Q: The target is NAD(P)H-dependent oxidoreductase subunit E from a Syntrophobacteraceae bacterium.

Target sequence: MSVEDIARRWLGQLGMVTGALHELQEQFGYIDEGALNQLAAALQTPVSQFYGVATFYAAFRLKPRGQHHLEVCHGTACHIRGAATLTQRLERELRVTCGETTADRVYSLEPIRCLGCCGLAPVVRLDGVIHGRQTHHRIGRLLRSLHGEEHHDGKAEH

Starting minibinder: GNYLSDKEEMAELEEERDELFKMMAKYGESKENIKRAEKIIEEKGKSPEDMKIRVNALKDLLNSLIAKKEAAQ

This is the structural model for those sequences.
Amino acid sequence: MSVEDIARRWLGQLGMVTGALHELQEQFGYIDEGALNQLAAALQTPVSQFYGVATFYAAFRLKPRGQHHLEVCHGTACHIRGAATLTQRLERELRVTCGETTADRVYSLEPIRCLGCCGLAPVVRLDGVIHGRQTHHRIGRLLRSLHGEEHHDGKAEH
Amino acid sequence: GNYLSDKEEMAELEEERDELFKMMAKYGESKENIKRAEKIIEEKGKSPEDMKIRVNALKDLLNSLIAKKEAAQ
Repeated sequence: MSVEDIARRWLGQLGMVTGALHELQEQFGYIDEGALNQLAAALQTPVSQFYGVATFYAAFRLKPRGQHHLEVCHGTACHIRGAATLTQRLERELRVTCGETTADRVYSLEPIRCLGCCGLAPVVRLDGVIHGRQTHHRIGRLLRSLHGEEHHDGKAEH
Repeated sequence: GNYLSDKEEMAELEEERDELFKMMAKYGESKENIKRAEKIIEEKGKSPEDMKIRVNALKDLLNSLIAKKEAAQ
């Protein structure tokens, strides 16, 4: 259950870094930076090796997710000239840096690779649902509706 | 640093990377995961130092695949 227990289990094993990462994520729900630093030290392995492995698999999560997870498409062949600007807008509105989760754990924001949409305006994926042709206005409305309680059209209280 | 030495080192690391991808596919790694790794290496493996980190990560992934296959036998 502890980082030390994970380290004792994996020290010297084949696929040590990959296996320890899986158990760390099962324990914490994501790859917590502090826990990973402890694990890397216990396994006498540079933390960069763990990040190298963790970035190859989509299944590894490096940050906790918020109640609502937003992903902005930044694909190389994709159409998102405005993705950086939309991301900056979301960072300001949510008070979060891309790749992070808000302090209240309501929102998380990440870049995502090309989704294959040829629709054109920045594509945003919210909680696994693709929203094409997103504008700054549409995103603002979506966030406001999700910030309220799950009572449709109910007043949001803070 | 030595520009020609860096190019020669990168070529050797890229060859090793390609062999590791072949072995990962042989041991059952999905095409999706290999494509993801290829793209990450293209984006982040710009120097011999960065490429070494990526190659070492591929080696650990291959070892994990080998261990899983042998345990299933």

A: All the structures and binding outcomes here come from computational prediction, not from measurement.

Q: The first variant makes S64H and E70R in the binder's third helix. S64 rests against the target's T18, and E70 has no steady partner. What happens?

A: It scores above the starting design and becomes the working design. H64 keeps T18 and also reaches the target's H22, while R70 just grazes its L14. The larger histidine may cover surface that serine cannot, though the two substitutions are not tested apart.

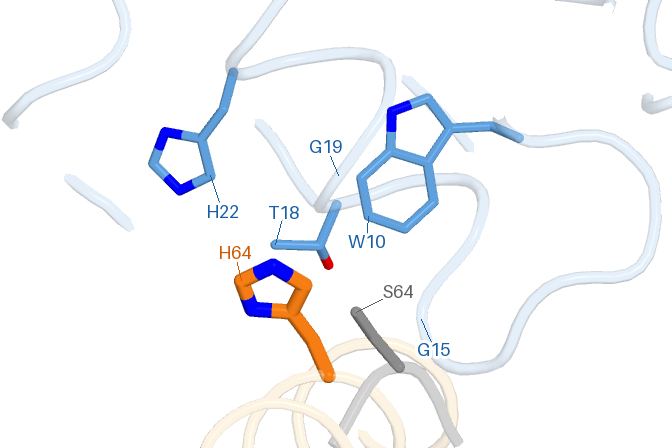
S64H beside the target's T18, G19 and H22, with the old side chain gray, the new one orange and target residues blue. In every panel, a dashed line is a polar contact in that particular model; the text goes by what most predictions agree on, which may be fewer bonds.

Q: What about R54H, L58Y and D60E in the same helix? R54 and L58 touch the target's F56. D60 lies against its G15 and V17, and hydrogen-bonds to the backbone of M16, V17 and T18 and to the T18 side chain.

A: The predicted loss is large, and the binder has no reliable placement. D60 meets the start of a target helix, where exposed backbone NH groups suit a carboxylate, so the longer glutamate may overshoot. The other substitutions could also be responsible.

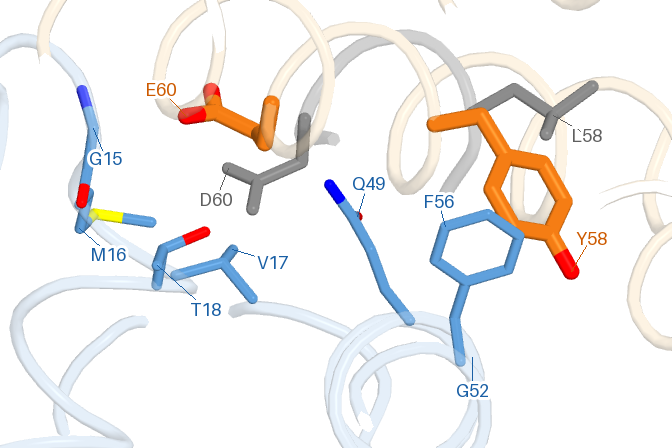
D60E and L58Y with the target's M16, V17, T18 and F56.

Q: And R54Y alone, replacing the arginine beside the target's F56?

A: That is a predicted gain, and Y54 joins the working design. The tyrosine still contacts F56. A flat, fairly rigid ring plausibly fits against phenylalanine better than a flexible, charged chain does.

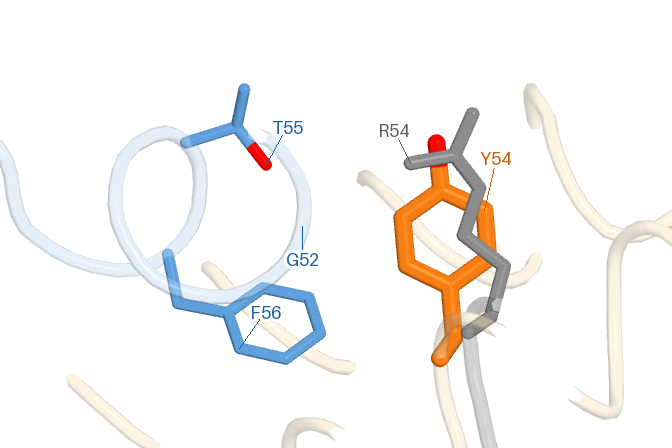
R54Y near the target's G52, T55 and F56.

Q: E42K reverses a charge in the binder's second helix, where E42 makes no lasting contact with the target. Does it matter?

A: The variant scores about level with the working design and is not kept. K42 finds no partner either, which probably explains why the charge makes so little difference.

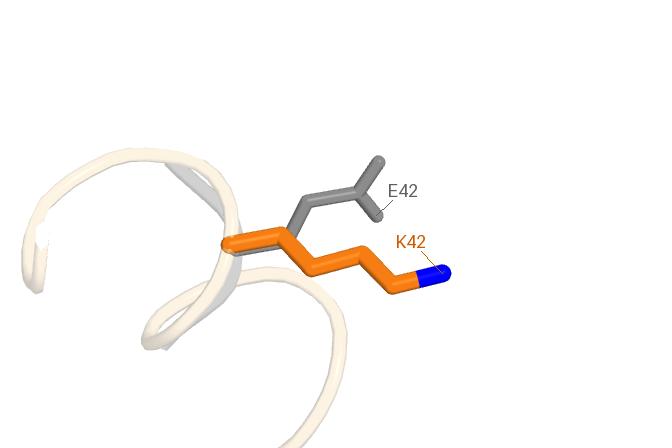
E42K, with no target residue close enough to be drawn.

Q: How do N56S and D60H fare? The binder's N56, in the third helix, only brushes the target's Q49, while D60 holds the hydrogen bonds to M16, V17 and T18.

A: They score far below the working design, with no dependable bound structure. Histidine is bulkier than aspartate and lacks its negative charge, so it likely suits that backbone poorly. N56S may contribute too.

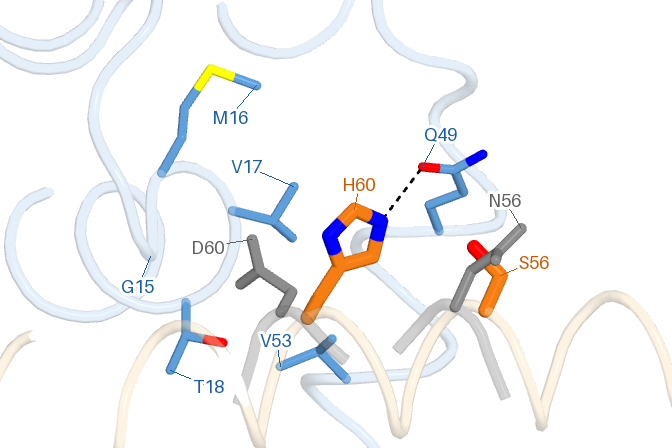
D60H and N56S with the target's M16, V17, T18 and Q49.

Q: Take E32D and R36M in the second helix, with N63K in the third. E32 grazes the target's R113, R36 hydrogen-bonds to its F56 backbone and touches A58, and N63 lies against L14.

A: A large predicted loss follows, and the binder's position is uncertain. Methionine's side chain cannot donate arginine's hydrogen bond, which is one possible cause, but nothing separates it from the other changes.

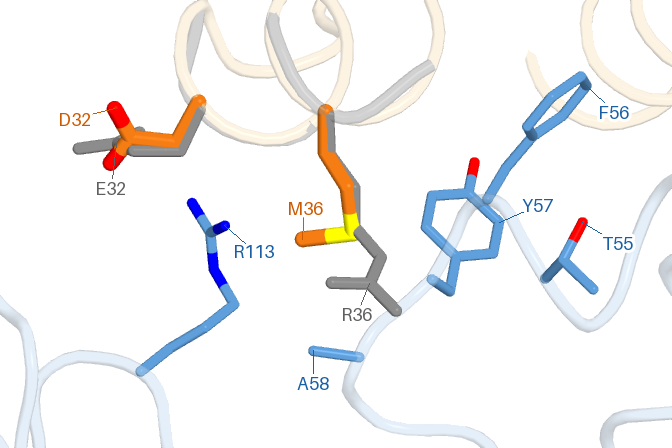
R36M and E32D, with the variant laid onto the earlier design's pose, near the target's F56, A58 and R113.

Q: What does A11I do? A11 is in the binder's first helix and has no steady target contact.

A: The prediction is essentially unchanged, so alanine stays. I11 does not engage the target either, and its extra hydrophobic bulk appears to add nothing to the interface.

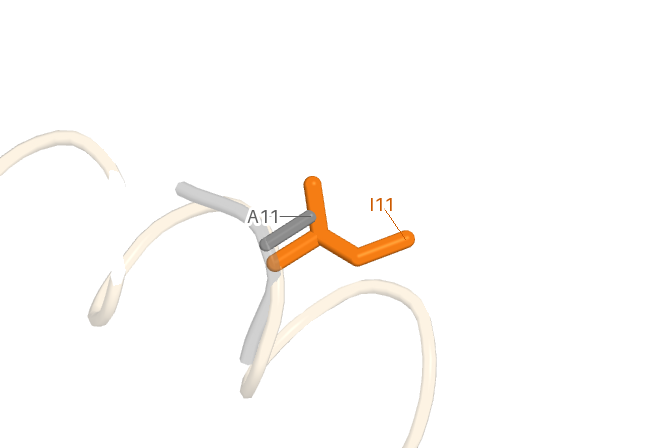
A11I, with no target residue near enough to show.

Q: Suppose S30W is paired with Y54F. S30, in the loop before the binder's second helix, has no regular partner, and Y54 sits against the target's F56.

A: This scores below the working design. W30 reaches the target's Y57, F54 keeps F56, and the binder's N33 gains a hydrogen bond to the target's A58 backbone. However, the binder's E29 loses its hydrogen bond to Y57, and R36 loses its bond to the F56 backbone. The tryptophan may disturb its neighbours, or the tyrosine hydroxyl may matter.

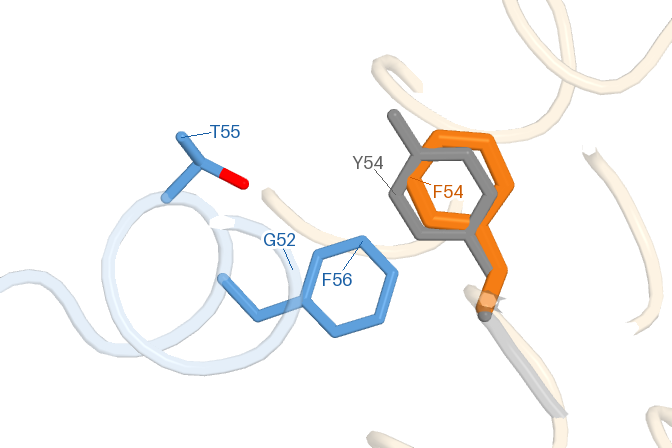
Y54F near the target's G52, T55 and F56.

Q: How about A37N? The binder's A37 faces the target's F56 from the second helix.

A: The result is a predicted loss. N37 still touches F56, and the binder's K44 picks up the target's T55. But the binder's E29 loses its hydrogen bond to the target's Y57, N33 leaves that ring, and R36 leaves the target's A58. A side chain larger than alanine may nudge this part of the binder out of place.

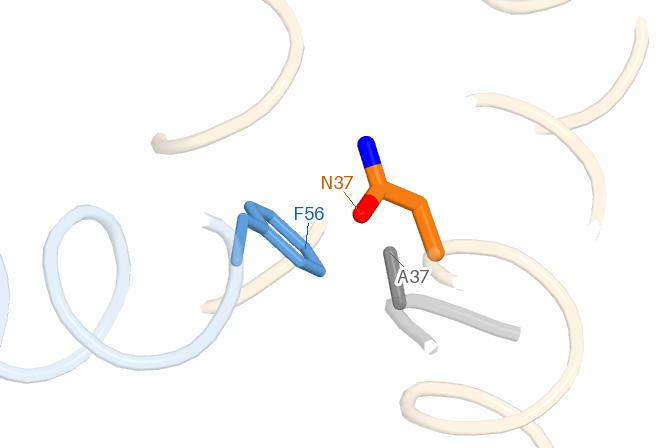
A37N beside the target's F56.

Q: Consider R36Y, D60Q and N63D. On the target, R36 engages the F56 backbone and A58, D60 bonds to M16 through T18, and N63 touches L14.

A: The variant falls far below the working design and yields no trustworthy pose. Glutamine is longer than aspartate and uncharged, while tyrosine lacks arginine's flexibility and charge. Either could upset the backbone hydrogen bonds, but the blame cannot be assigned.

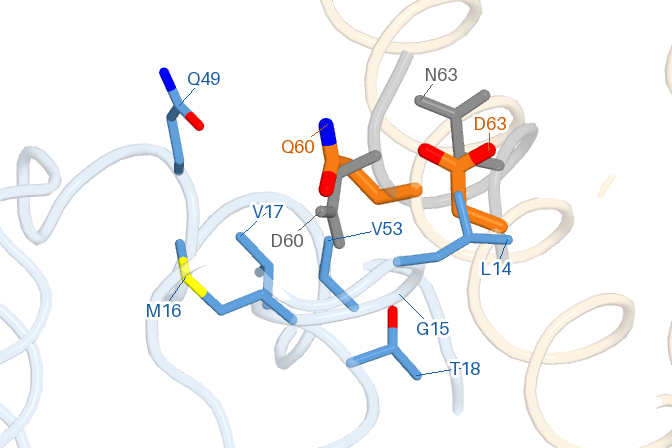
D60Q and N63D with the target's L14, M16, V17 and T18.

Q: What comes of L58N alone, where the binder's leucine meets the target's F56?

A: A large predicted loss, even though N58 still contacts F56. An amide is a poor substitute for leucine's hydrocarbon surface, and shielding it from water beside an aromatic ring is probably costly.

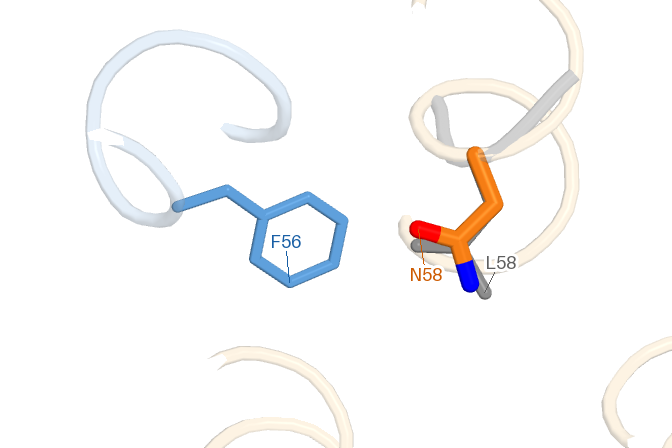
L58N beside the target's F56.

Q: And L58H, which puts a ring in place of that same leucine against the target's F56?

A: It scores far below the working design, and the binder cannot be placed with confidence. With asparagine, histidine and the earlier tyrosine all in losing variants, this position seems to need a nonpolar side chain shaped like leucine.

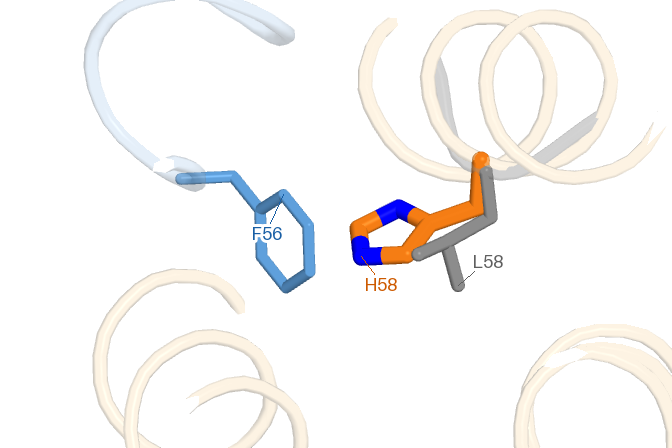
L58H next to the target's F56.

Q: What if E32D comes with D60T? E32 has its faint contact with the target's R113, and D60 its hydrogen bonds to M16 through T18.

A: The predicted loss is large, with no credible bound arrangement. Threonine is neutral and has less reach than aspartate. Every variant replacing D60 has lost heavily, which suggests that both its length and charge matter. Each had other substitutions, though, and E32D also appeared in an earlier loss.

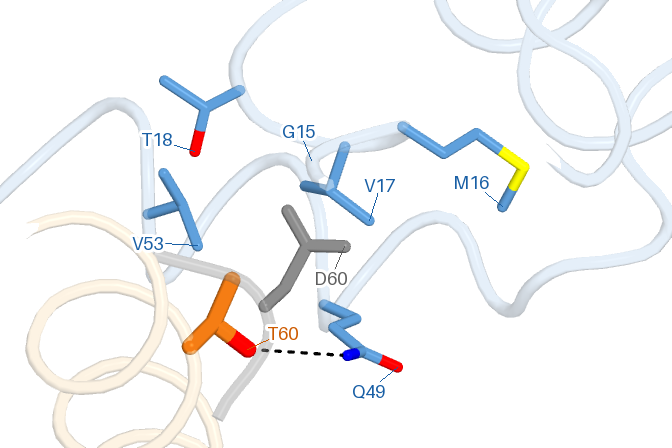
D60T with the target's G15, M16, V17 and T18.

Q: How does I40Y do? I40, in the binder's second helix, leans on the target's F56.

A: It comes out about even and is not adopted. Y40 touches the target's T55 as well as F56. Meanwhile the binder's R36 loses its hydrogen bond to the F56 backbone, its I53 loses a backbone hydrogen bond to the target's Q49, and its L61 leaves the target's V53. The new contact may offset these losses.

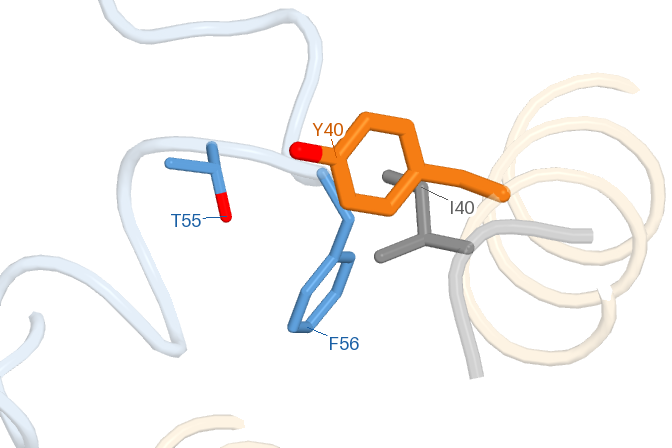
I40Y beside the target's T55 and F56.

Q: Now combine I40V, L61I and N63D. I40 touches the target's F56, L61 in the third helix meets its T18, V53, F56 and Y57, and N63 meets L14.

A: This scores above the working design, and all three substitutions are carried forward. V40 contacts T55 and F56, I61 keeps V53, F56 and Y57 but not T18, and D63 stays against L14. The compact branched side chains may fit more snugly around F56, although no single substitution can be credited.

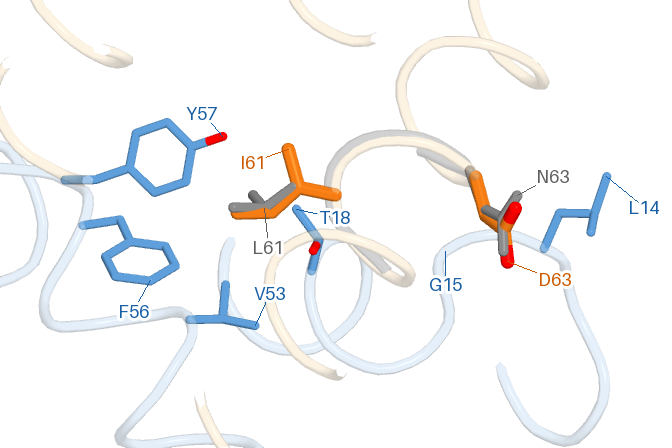
L61I and N63D with the target's L14, V53, F56 and Y57.

Q: What does D63N do, restoring the binder's asparagine where aspartate now touches the target's L14?

A: There is no clear predicted change, so D63 remains. N63 makes the same contact. Charge here seems unimportant, which suggests the preceding gain came from I40V, L61I or both.

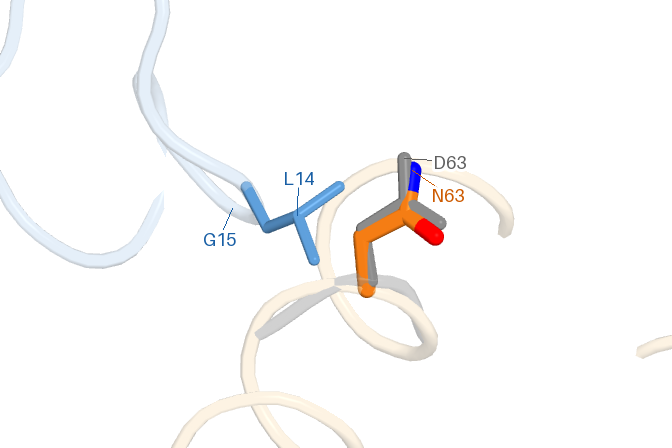
D63N near the target's L14 and G15.

Q: What about E29V, V40A and I41L? The binder's loop residue E29 lies against the target's Y57 and hydrogen-bonds to it. V40 touches T55 and F56, and I41 touches F56.

A: They score below the working design. V29 has no steady contact, A40 only skims T55, and L41 keeps F56. The binder's K44 and Y54 gain the target's T55, but N33 leaves Y57, and R36 loses its hydrogen bond to the T55 backbone and its packing against F56. A looser hold on Y57 and F56 is a likely cause.

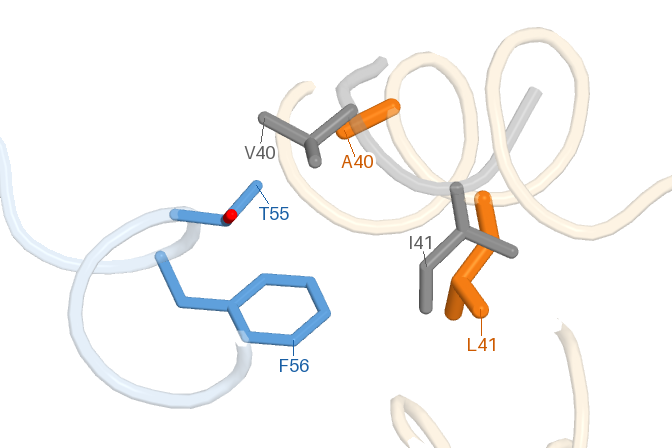
V40A and I41L beside the target's T55 and F56.

Q: And A37M, I61M and D63N together? On the target, A37 faces F56, I61 meets V53, F56 and Y57, and D63 touches L14.

A: That brings a predicted loss. Each new residue keeps its predecessor's partners, and the binder's Y54 gains the target's T55. Yet the binder's E29 and R36 lose their hydrogen bonds to Y57 and the T55 backbone, respectively, and N33 leaves Y57. The echo of A37N suggests crowding at position 37, though I61M may contribute.

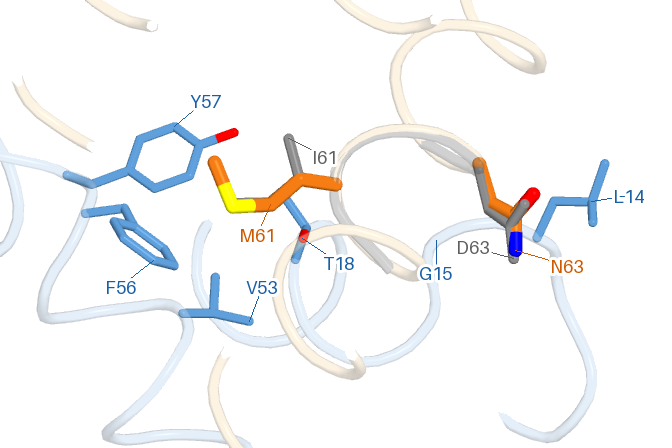
I61M and D63N with the target's L14, V53, F56 and Y57.

Q: How does A57I fare? The binder's A57, in the third helix, nestles against the target's G52, V53 and F56.

A: It scores far below the working design. I57 keeps those partners, and the binder's H64 gains the target's G19. However, the binder's V40 leaves T55, and its I53 loses both the contact with the target's S48 and the backbone hydrogen bond to Q49. Isoleucine probably wedges apart surfaces that alanine lets sit close.

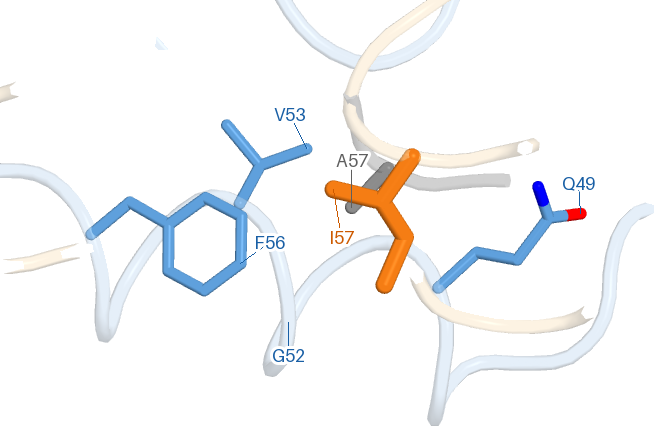
A57I with the target's Q49, G52, V53 and F56.

Q: Which design is best overall?

A: The one carrying I40V, R54Y, L61I, N63D, S64H and E70R. It scores far above the start, and its interface is predicted with confidence.

Final sequence: GNYLSDKEEMAELEEERDELFKMMAKYGESKENIKRAEKVIEEKGKSPEDMKIYVNALKDILDHLIAKKRAAQ

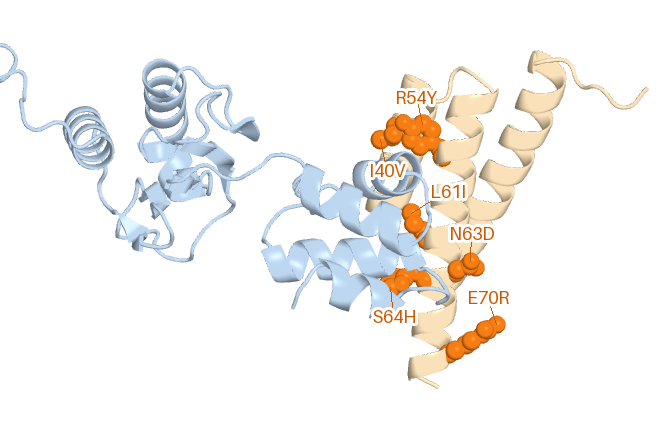
The final complex, with the target pale blue, the binder pale orange and side chains that differ from the start as orange spheres.

Q: What does this target want from a binder?

A: The predictions favor a close, mostly nonpolar pocket around the target's F56. On the binder, that means alanine at 37 and 57, leucine at 58, tyrosine at 54, and branched hydrophobic residues at 40, 41 and 61, though position 40 also tolerates tyrosine.

They also favor keeping the binder's D60 against the target's M16 through T18, R36 against the T55 and F56 backbone, and E29 against Y57, with histidine at 64 beside T18. The evidence for these comes from combined substitutions and is less certain. The changes tried alone at binder positions 11, 42 and 63 make little difference. The things to avoid are extra bulk at 37 or 57, polar side chains at 58, and replacing the aspartate at 60.